# Learning a binding site on a PIN domain, one mutation at a time

The target is a PIN domain-containing protein from Chromatiaceae, and the sequence used here may be one domain of it. PIN domains are best known from enzymes that cut RNA.

Target sequence: MTYVDTSVLLAMFLNESKTGDTWGWFNRQAPGSTLISKWTLTEIASALGVKRRMQVISDSLHDEVLSKVRQFVQSDFVVLIPDAADFDEAASLCDQWQSGLRAGDALHIAIAERRGMSICTLDGVMSDAATHLEIVVHAP

The site combines helices and loops. Its helical part includes Met12, Phe13, Thr19, Gly20, Trp23, Phe26, Asn27, Leu61, Glu64, Val65, Lys68, Phe72 and Asp76, while Leu14, Asn15, Gln29, Ala30, Pro31 and Gly32 lie in loops. It therefore offers greasy and aromatic surface (Phe13, Trp23, Val65, Phe72) beside charged groups (Glu64, Lys68, Asp76).

The binder is a minibinder of 65 residues, and its first version is the first working design.

Starting binder sequence: KIYTKKEYEDTKELYKTIEKLYNELAEKAGKEGDKRTLKHYAARLDAMAFLLGVLQRQIEEAEAQ

Co-folded model of the target and the binder:
Amino acid sequence: MTYVDTSVLLAMFLNESKTGDTWGWFNRQAPGSTLISKWTLTEIASALGVKRRMQVISDSLHDEVLSKVRQFVQSDFVVLIPDAADFDEAASLCDQWQSGLRAGDALHIAIAERRGMSICTLDGVMSDAATHLEIVVHAP
Amino acid sequence: KIYTKKEYEDTKELYKTIEKLYNELAEKAGKEGDKRTLKHYAARLDAMAFLLGVLQRQIEEAEAQ
């Protein structure tokens, strides 16, 4: 069971250097073995909104991608609802982490750690933090 | 960007691979019935088809410059 972060989903639906490698990794995963959380859905909306406001993607591409990502994760992912213990552990991780672990990243790590999941991410900061905690990391 | 054509071709080959798996399972599913697995593969095919469309438009726009 692998927890997939926002960077992976964005790469799968936008033209990025890792798009093909990321789809290759994802298609090797057993159907029903990939997870996100409700927090991931918030981050996707936020990240695509930033890209549109910076004019990295057009308004129409923004709308198309956001709709398609939401449809896709509803069909091929387990969507977790974070609980109070996830937030408590995330706060604890932020307290311990020397380099200023961001709250959103800490929440993803806490969700995966508390459930014994591996993490798939393209984000170097999240990968480093997860590795430090001895979480198995997939970097596609 | 320089890797748009690469991403298009890579995604197209992955699509063909998953399409083959889907068709093989659909033949077996008529005998054993694993509609959930077929639904997952269909979702992957649909998402990759969307991406191929986006990449194709970007390639065409770049070539029209």
């Amino acid at each position: 069971m692998t927890y997939v972060d926002t960077s992976v989903l964005l790469a799968m639906f936008l033209n990025e250097s890792k798009t093909g490698d990321t789809w290759g990794w994802f298609n090797r995963q057993a159907p029903g073995s990939t997870l996100i959380s409700k927090w991931t859905l918030t981050e996707i909306a936020s990240a695509l909104g930033v890209k549109r406001r910076m004019q990295v993607i057009s308004d129409s591409l923004h709308d198309e991608v956001l709709s398609k990502v939401r449809q896709f994760v509803q069909s091929d992912f387990v969507v977790l609802i974070p609980d109070a213990a996830d937030f408590d552990e995330a706060a604890s991780l932020c307290d311990q982490w020397q380099s200023g672990l961001r709250a959103g990243d800490a929440l993803h790590i806490a969700i995966a750690e508390r459930r014994g999941m591996s993490i798939c991410t393209l984000d170097g900061v999240m990968s480093d933090a997860a590795t430090h905690l001895e979480i198995v990391v997939h970097a596609p | 960007k320089i890797y748009t054509k690469k991403e298009y071709e890579d995604t197209k080959e992955l699509y063909k691979t998953i399409e083959k798996l889907y068709n093989e399972l659909a033949e077996k599913a008529g005998k054993e019935g694993d509609k959930r697995t077929l639904k997952h593969y269909a979702a992957r095919l649909d998402a990759m088809a969307f991406l191929l469309g986006v990449l194709q438009r970007q390639i065409e726009e770049a070539e029209a410059q």

Two binder helices face the target. On helix 1, Leu14 lies against the target's Trp23 and Gly24, and Ile18 against Asn27. On helix 2, Phe50 rests among Phe13, Glu64, Val65 and Lys68, Met48 meets Trp23, and Arg44 pairs with Asp76. Both the structures and the effects on binding described here are a structure prediction model's expectations, not measurements, and real binding may differ.

Each variant below is compared with the working design of that moment, which changes only when a variant is predicted to bind better.

## 1. His40→Phe + Met48→Gln

Both mutations fall on the binder's helix 2. One swaps a polar ring for a greasy one, and the other swaps a greasy chain for a polar one. Is the pair predicted to improve or impair binding?

Result: The variant is predicted to impair binding severely, so the working design stays as it is. Before the change, His40 hydrogen-bonds to the target's Asp76 and to the backbone of Ser75, and also touches Pro31, while Met48 covers Trp23. Afterwards the model settles on no reliable placement, so the new contacts are unknown. One likely factor is that phenylalanine cannot replace histidine's hydrogen bonds, but the two mutations cannot be separated here.

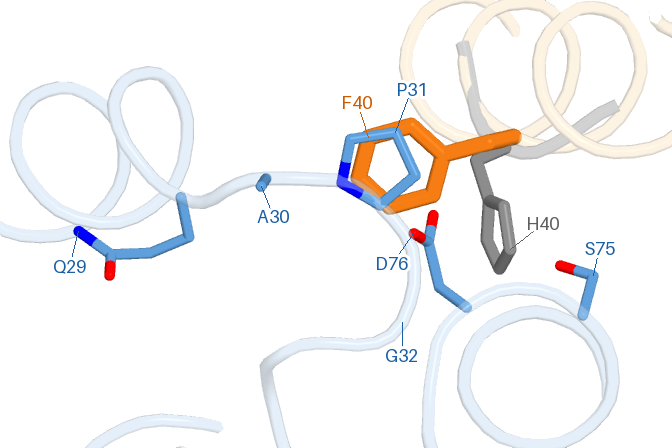
Close-up of His40→Phe near the target's Pro31, Ser75 and Asp76, with the old side chain in gray, the new one in orange and the target's residues in blue. Here and below, any dashes link polar atoms that lie close in one sampled model; the discussion ignores those that don't recur across predictions.

## 2. Leu14→Val + Arg44→Phe

Leu14 sits on helix 1 and Arg44 on helix 2. The first mutation trims a greasy side chain, and the second replaces a positive charge with an aromatic ring. What happens to predicted binding?

Result: Binding is predicted to weaken greatly, and the variant is set aside. In the working design, Leu14 lies against the target's Trp23 and Gly24. Arg44 does several jobs: it touches Phe26, hydrogen-bonds to the backbone of Asn27 and Gln29, and forms a salt bridge with Asp76. The variant has no dependable predicted pose. Phenylalanine carries no charge to pair with Asp76, which may contribute, though the share of each mutation stays open.

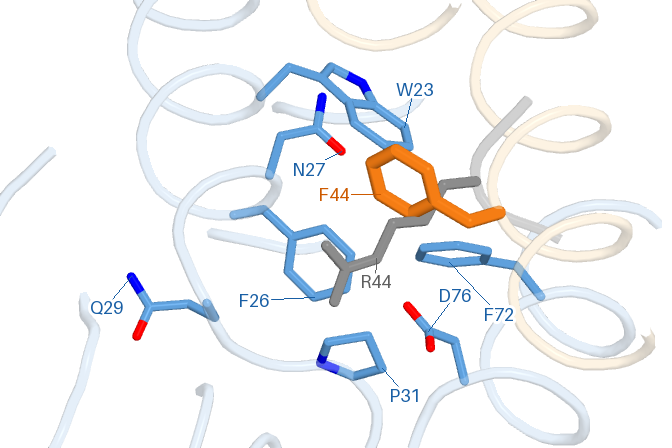
Close-up of Arg44→Phe, with the variant laid onto the earlier design's pose, near the target's Phe26, Gln29 and Asp76.

## 3. Glu9→Lys

Residue 9 is on the binder's helix 1 and has no lasting contact with the target. The mutation reverses its charge from negative to positive. Can a residue away from the contacts matter?

Result: This variant is predicted to improve binding by a plain margin, and it becomes the working design. Lys9 has no lasting target contact either. The one recorded difference is a loss, as the binder's Glu7 no longer rests against the target's Thr19. The contacts therefore do not explain the gain.

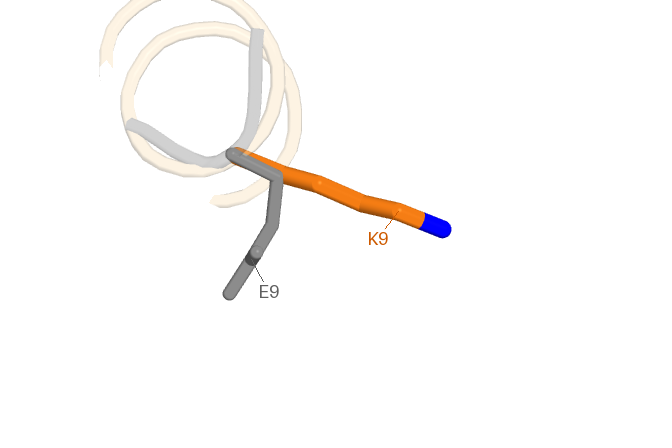
Close-up of Glu9→Lys, where no target residue is close enough to be drawn.

## 4. Phe50→Gln

Phe50 is on helix 2, set among the target's Phe13, Glu64, Val65 and Lys68. Glutamine is polar and has no ring. Can it hold the same place?

Result: It is predicted to weaken binding greatly, so the working design keeps Phe50. Gln50 stays against Lys68 alone, and the whole pose shifts. The binder's Thr11 and Tyr15 now meet Trp23, and Tyr22 hydrogen-bonds to Asn27. In exchange, Thr4 loses its hydrogen bond to Asn15, Glu7 loses its bond to the backbone of Gly20, and Leu14 leaves Gly24. A polar side chain probably suits the greasy part of this pocket less well than phenylalanine does.

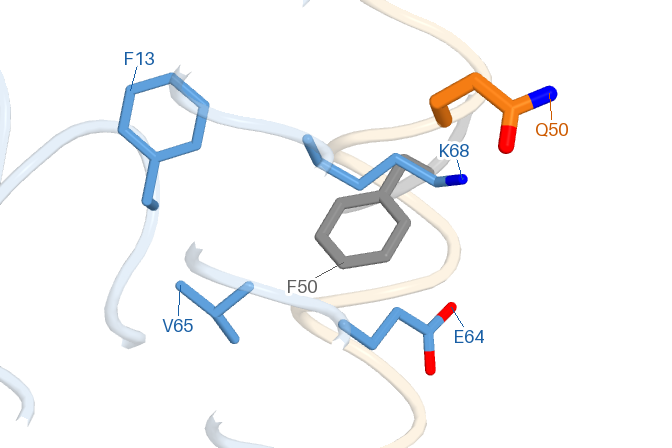
Close-up of Phe50→Gln beside the target's Phe13, Glu64, Val65 and Lys68.

## 5. Asp10→Glu + Gln56→Met

Asp10 is on helix 1 and Gln56 on helix 2, and neither holds a lasting target contact. The first mutation lengthens an acidic side chain, and the second makes a polar one greasy. Does the pair shift the prediction?

Result: Predicted binding is essentially unchanged, and the working design is kept. Glu10 comes near the target's Asp21, a residue of like charge, while Met56 still finds no steady partner. The small effect fits positions that contribute little contact, although two opposing effects could also cancel.

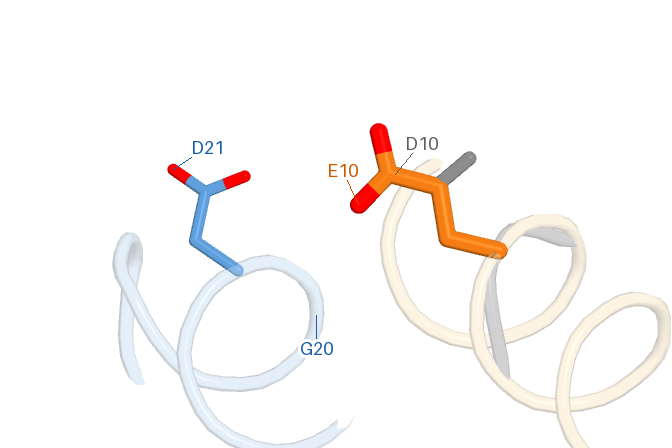
Close-up of Asp10→Glu near the target's Gly20 and Asp21.

## 6. Phe50→Glu + Leu55→Ala

Both mutations are on helix 2. One puts a negative charge at position 50, and the other cuts Leu55 down to a very small side chain. How does the interface respond?

Result: The variant is predicted to impair binding severely, and the working design does not change. Phe50 had been touching Phe13, Glu64, Val65 and Lys68, and Leu55 had been against Asn15. No trustworthy pose emerges for the replacements. A negative charge beside the target's Glu64 is plausibly unfavorable, but how much the alanine adds cannot be told.

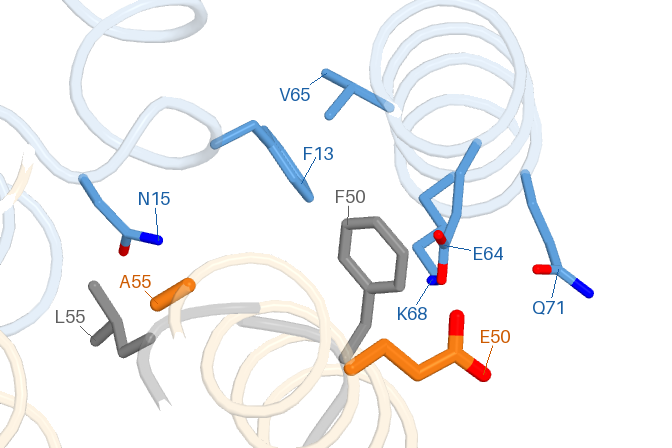
Close-up of Phe50→Glu + Leu55→Ala near the target's Phe13, Asn15, Glu64, Val65 and Lys68.

## 7. Leu51→Gln

Leu51 is on helix 2, where it only grazes the target's Met12, Phe13, Thr19 and Trp23. Glutamine is similar in length but polar. Could it make more of this spot?

Result: The mutation is predicted to weaken binding, though less drastically than some others, and Leu51 stays. On paper the contacts grow. Gln51 lies against Met12, Phe13 and Thr19, and its side chain hydrogen-bonds to the backbone of Leu14. Elsewhere, the binder's Arg44 touches Asp76 and its Gln58 touches Asn15. The contact list thus points the other way from the outcome. Perhaps a polar group is costly to bury among mostly greasy neighbors.

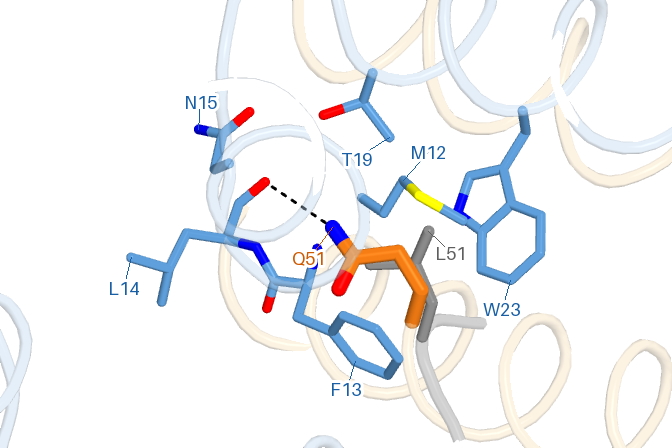
Close-up of Leu51→Gln around the target's Met12, Phe13, Leu14 and Thr19.

## 8. Leu55→Tyr

Leu55 touches the target's Asn15 from helix 2. Tyrosine is larger, aromatic and carries a hydroxyl group. Is there room for it?

Result: Predicted binding holds level, so the working design is retained. Tyr55 keeps the contact with Asn15. Around it, the binder's Leu51 gains Phe13 and Trp23, while Phe50 gives up Phe13. The position seems to accept a bulkier side chain, without any predicted benefit.

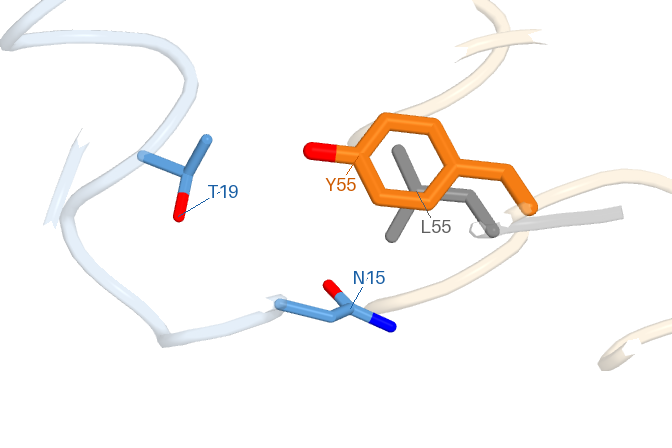
Close-up of Leu55→Tyr near the target's Asn15 and Thr19.

## 9. Tyr3→Met + Lys6→Glu

Tyr3 lies in the loop before helix 1 and covers the target's Asn15, Glu16 and Ser17. Lys6, on helix 1, has no lasting target contact. The variant replaces an aromatic residue with a flexible greasy one and turns a positive charge negative. Does giving up the tyrosine cost anything?

Result: The pair is predicted to strengthen binding by a large margin and becomes the working design, carrying Lys9 along with it. Met3 makes only slight contact with Asn15, and Glu6 has no steady partner. The gains lie deeper in helix 1, where Thr11 hydrogen-bonds to Asn15 and Leu14 moves onto Asn15 and Thr19, leaving Trp23. Thr4 loses its bond to Asn15, and Glu7 its bond to the backbone of Gly20. The contacts show a rearrangement, not its cause, and the credit cannot be divided between the two mutations.

## 10. Met48→Val

Met48, on helix 2, lies against the target's Trp23. Valine is also greasy but smaller. Is greasiness enough here?

Result: Apparently not, since the variant is predicted to impair binding severely and Met48 remains. Val48 still touches Trp23, but helix 1 loses its recent arrangement: Thr11's hydrogen bond to Asn15 disappears, and Leu14 leaves both Asn15 and Thr19. Tyr22 gains a hydrogen bond and contact with Asn27, and Leu51 reaches Phe13. Valine's smaller size may leave the space beside Trp23 less well filled.

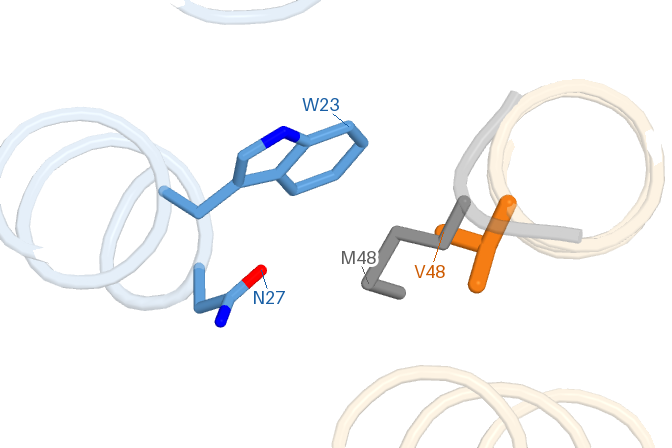
Close-up of Met48→Val near the target's Trp23 and Asn27.

## 11. Thr11→Ser + Phe50→His

Thr11, on helix 1, hydrogen-bonds to the target's Asn15, and Phe50 sits in its pocket on helix 2. Serine keeps the hydroxyl group but loses a methyl, while histidine keeps a ring but is more polar. Are these gentle swaps tolerated?

Result: They are not, as predicted binding falls sharply and the working design stands. Ser11 has no lasting contact with the target. His50, by contrast, still touches Phe13, Glu64, Val65 and Lys68. Keeping the same neighbors clearly does not guarantee the same prediction. Histidine's polarity may suit the pocket less well, but the serine could be responsible too.

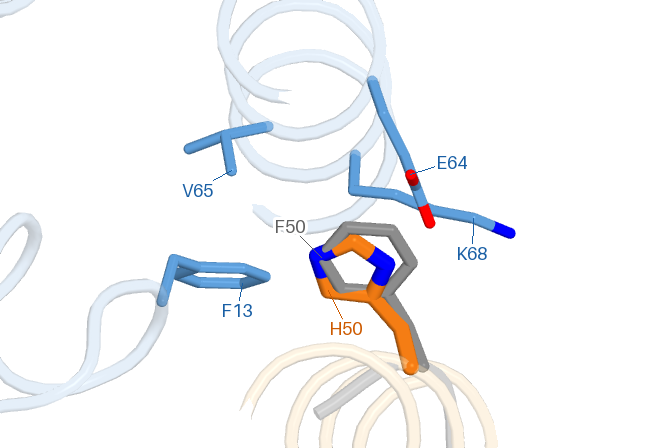
Close-up of Phe50→His among the target's Phe13, Glu64, Val65 and Lys68.

## 12. Arg57→His

Arg57, on helix 2, forms a salt bridge with the target's Glu64. Histidine is shorter and carries much less positive charge at neutral pH. How much is the salt bridge worth?

Result: Very little by this prediction, which shows binding about the same, and the working design is unchanged. His57 has no lasting target contact, so the salt bridge is gone. Other contacts may be enough to hold this edge of the interface.

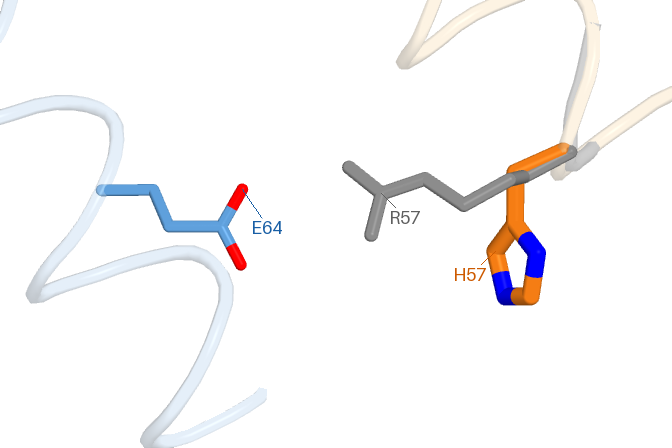
Close-up of Arg57→His near the target's Glu64.

## 13. Arg44→Lys + Leu55→Ala

In the current working design, Arg44 touches the target's Phe26, Phe72 and Asp76, hydrogen-bonds to the backbone of Gln29, and forms a salt bridge with Asp76. Leu55 touches Asn15. Lysine keeps the positive charge, while alanine removes most of a side chain. Does preserving the charge preserve the binding?

Result: Not in this pairing, which is predicted to weaken binding greatly and is dropped. The model gives no reliable pose, so it is unknown whether Lys44 still reaches Asp76. Lysine has fewer hydrogen-bonding groups than arginine and may not cover all of its roles. The smaller Ala55 might equally be to blame.

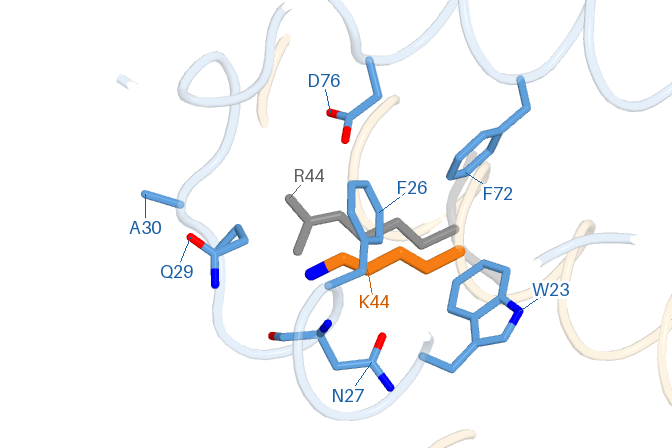
Close-up of Arg44→Lys near the target's Phe26, Gln29, Phe72 and Asp76.

## 14. Leu14→Ile

Leu14, on helix 1, now rests against the target's Asn15 and Thr19. Isoleucine has the same number of atoms and is just as greasy, but it branches closer to the backbone. Can such a small change matter?

Result: It is predicted to impair binding severely, and Leu14 is kept. Ile14 has no lasting target contact. Thr11 loses its hydrogen bond to Asn15, and Leu21 leaves Trp23 and Gly24. Tyr15 partly fills in, hydrogen-bonding to Asn15 and touching Thr19, while Leu51 gains Phe13. As size and greasiness are matched, side-chain shape is the likelier reason.

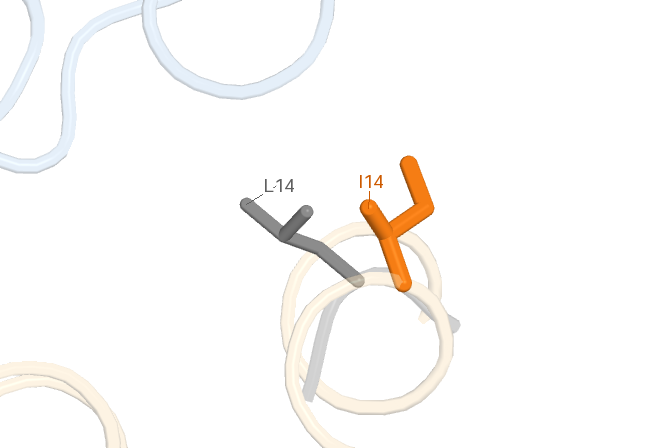
Close-up of Leu14→Ile with the old binder laid onto the new pose, where no target residue is close enough to be drawn.

## 15. Met48→Gln

This mutation appeared earlier alongside a change at His40. Here it stands alone, in the newer working design, with Met48 against the target's Trp23. What does it do by itself?

Result: Alone, it is predicted to weaken binding greatly, so Met48 stays. Gln48 still touches Trp23, and the binder's His40 even gains a hydrogen bond to the backbone of Ser75, while Leu51 gains Phe13. Helix 1 again loses Thr11's bond to Asn15 and Leu14's contacts with Asn15 and Thr19. Glutamine's polarity is a plausible drawback beside a large aromatic ring.

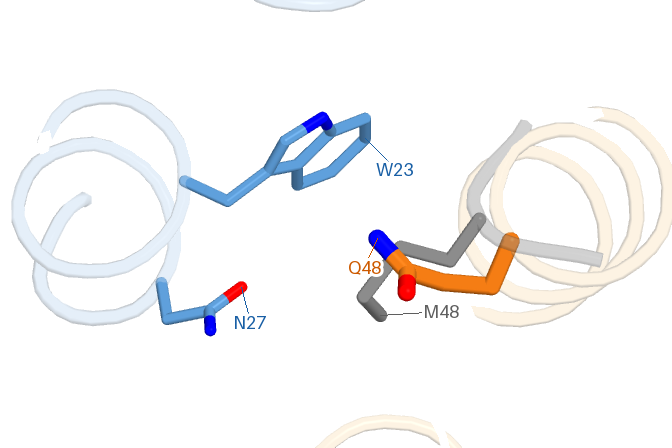
Close-up of Met48→Gln near the target's Trp23 and Asn27.

## 16. Arg44→Ile + Met48→Ile

Two helix 2 positions both become isoleucine. One loses its charge, while the other stays greasy but changes shape. Does extra greasy surface help near Trp23 and Phe26?

Result: Predicted binding drops steeply, and the working design is kept. Ile44 touches the target's Trp23 and Phe26 but gives up Phe72, Asp76 and the hydrogen bond to the backbone of Gln29. Ile48 remains against Trp23. The pose shifts: Tyr15 and Tyr22 bond to Asn15 and Asn27, while Thr11's bond to Asn15 and Leu14's contacts with Asn15 and Thr19 vanish. An uncharged side chain cannot pair with Asp76, which may matter, but the effects of the two mutations remain entangled.

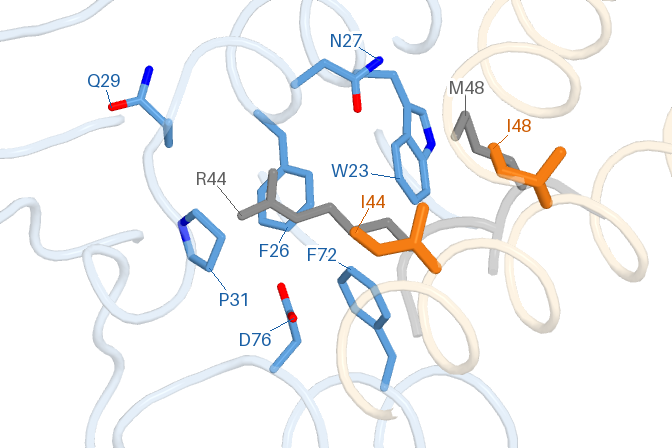
Close-up of Arg44→Ile + Met48→Ile near the target's Trp23, Phe26, Gln29, Phe72 and Asp76.

## 17. Ala43→Glu + Arg57→Asn

Ala43, on helix 2, only brushes the target's Phe72, Ser75 and Asp76. Arg57 holds its salt bridge with Glu64. The variant adds a negative charge at one position and removes a positive one at the other. Is this a costly combination?

Result: No real change in binding is predicted, so the working design continues. Glu43 settles against Ser75, and Asn57 has no lasting contact, ending the salt bridge. This agrees with the Arg57→His result, in which losing the same salt bridge also makes little predicted difference.

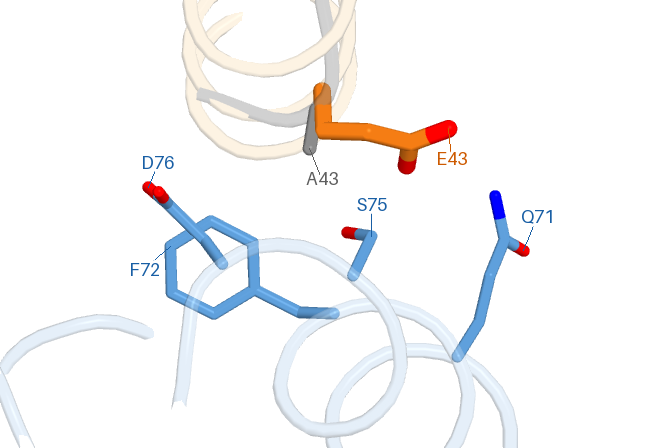
Close-up of Ala43→Glu near the target's Phe72, Ser75 and Asp76.

## 18. Ile18→Leu

Ile18, on helix 1, meets the target's Trp23. Leucine is equally greasy and equal in size, with a different branching pattern. Is it an even trade?

Result: Far from it, because the variant is predicted to impair binding severely and Ile18 is kept. Leu18 touches Trp23 and adds Asn27, so its own contacts do not account for the loss. The changes elsewhere are broader. Met3 moves onto Asn15 and Glu16, Leu14 trades Asn15 and Thr19 for Gly20, and Thr11 loses its bond to Asn15. Side-chain shape may again be what matters.

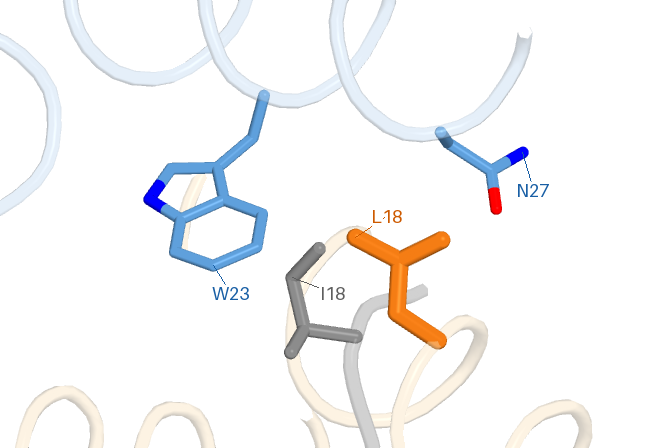
Close-up of Ile18→Leu near the target's Trp23 and Asn27, with the old binder laid onto the new pose.

## 19. Phe50→Tyr + Leu51→Met

These neighbors are on helix 2. Tyrosine adds a hydroxyl group to the ring in the pocket, and methionine offers a longer, more flexible greasy chain at position 51. Do the additions pay off?

Result: The pair is predicted to weaken binding greatly, leaving the working design in place. Tyr50 hydrogen-bonds to the target's Glu64 and stays near Val65 and Lys68, but it loses Phe13. Met51 makes firmer contact with Met12, Phe13 and Asn15 than Leu51 did. Helix 1 rearranges as it does with Leu18, losing Thr11's bond to Asn15. The added polar hydroxyl may fit this pocket poorly, though Met51 could share the blame.

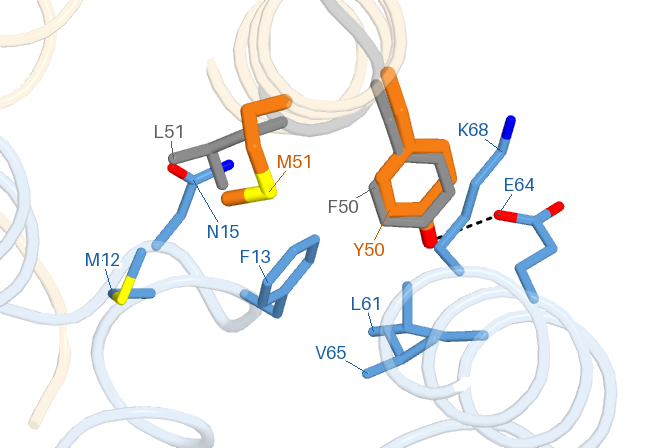
Close-up of Phe50→Tyr + Leu51→Met near the target's Met12, Phe13, Asn15, Glu64, Val65 and Lys68.

## The best design

The best design overall is the one reached with Tyr3→Met + Lys6→Glu on top of Glu9→Lys. It is predicted to bind far more strongly than the starting binder, and the model is confident in its interface.

Final binder sequence: KIMTKEEYKDTKELYKTIEKLYNELAEKAGKEGDKRTLKHYAARLDAMAFLLGVLQRQIEEAEAQ

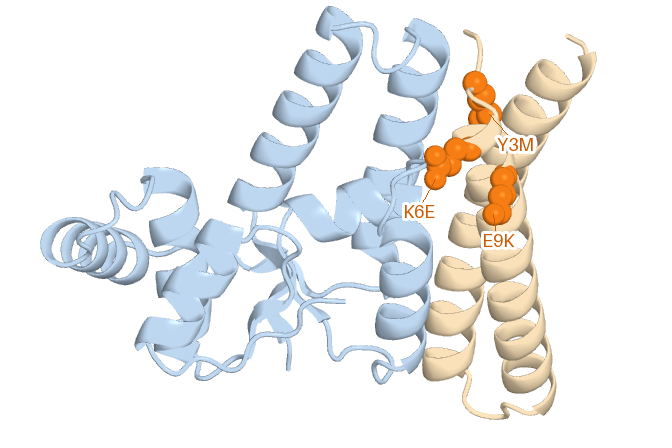
The whole final complex, with the target in pale blue, the binder in pale orange and the side chains that differ from the start shown as orange spheres.

## What this target wants from a binder

The predictions favor a greasy core on helix 2. Phenylalanine at position 50, among the target's Phe13, Glu64, Val65 and Lys68, is the best choice tried. Glutamine fails there alone, while glutamate, histidine and tyrosine fail in pairs. Methionine is favored at position 48, against Trp23: valine and glutamine each fail alone, and isoleucine fails in a pair. Leucine at position 51 is preferred to glutamine, with methionine tried only in a pair that fails.

Helix 1 appears sensitive to shape. Leucine at 14 and isoleucine at 18 are favored, and exchanging either for its equal-sized counterpart is predicted to be very costly. Thr11's hydrogen bond to Asn15 is worth watching, since it disappears in many of the weaker variants, though that is an association and not proof of a cause.

Arginine at position 44 suits the mix of Asp76, the Gln29 backbone and nearby aromatic rings. Lysine, phenylalanine and isoleucine all fail there, but always with a second mutation, so the case is strong without being isolated. His40 is likewise tested only in a pair.

Other positions look more forgiving. Arg57 can lose its salt bridge with Glu64 at little predicted cost, and Leu55 accepts tyrosine, while alanine there appears only in failing pairs. Lysine at position 9 helps without touching the target, and methionine at 3 with glutamate at 6 helps as a pair, for reasons the contacts do not reveal.

The predictions advise against polar or acidic side chains in the position 50 pocket, against replacing Met48, and against judging a mutation by its contact count. Several variants keep or add contacts and are still predicted to bind much less well.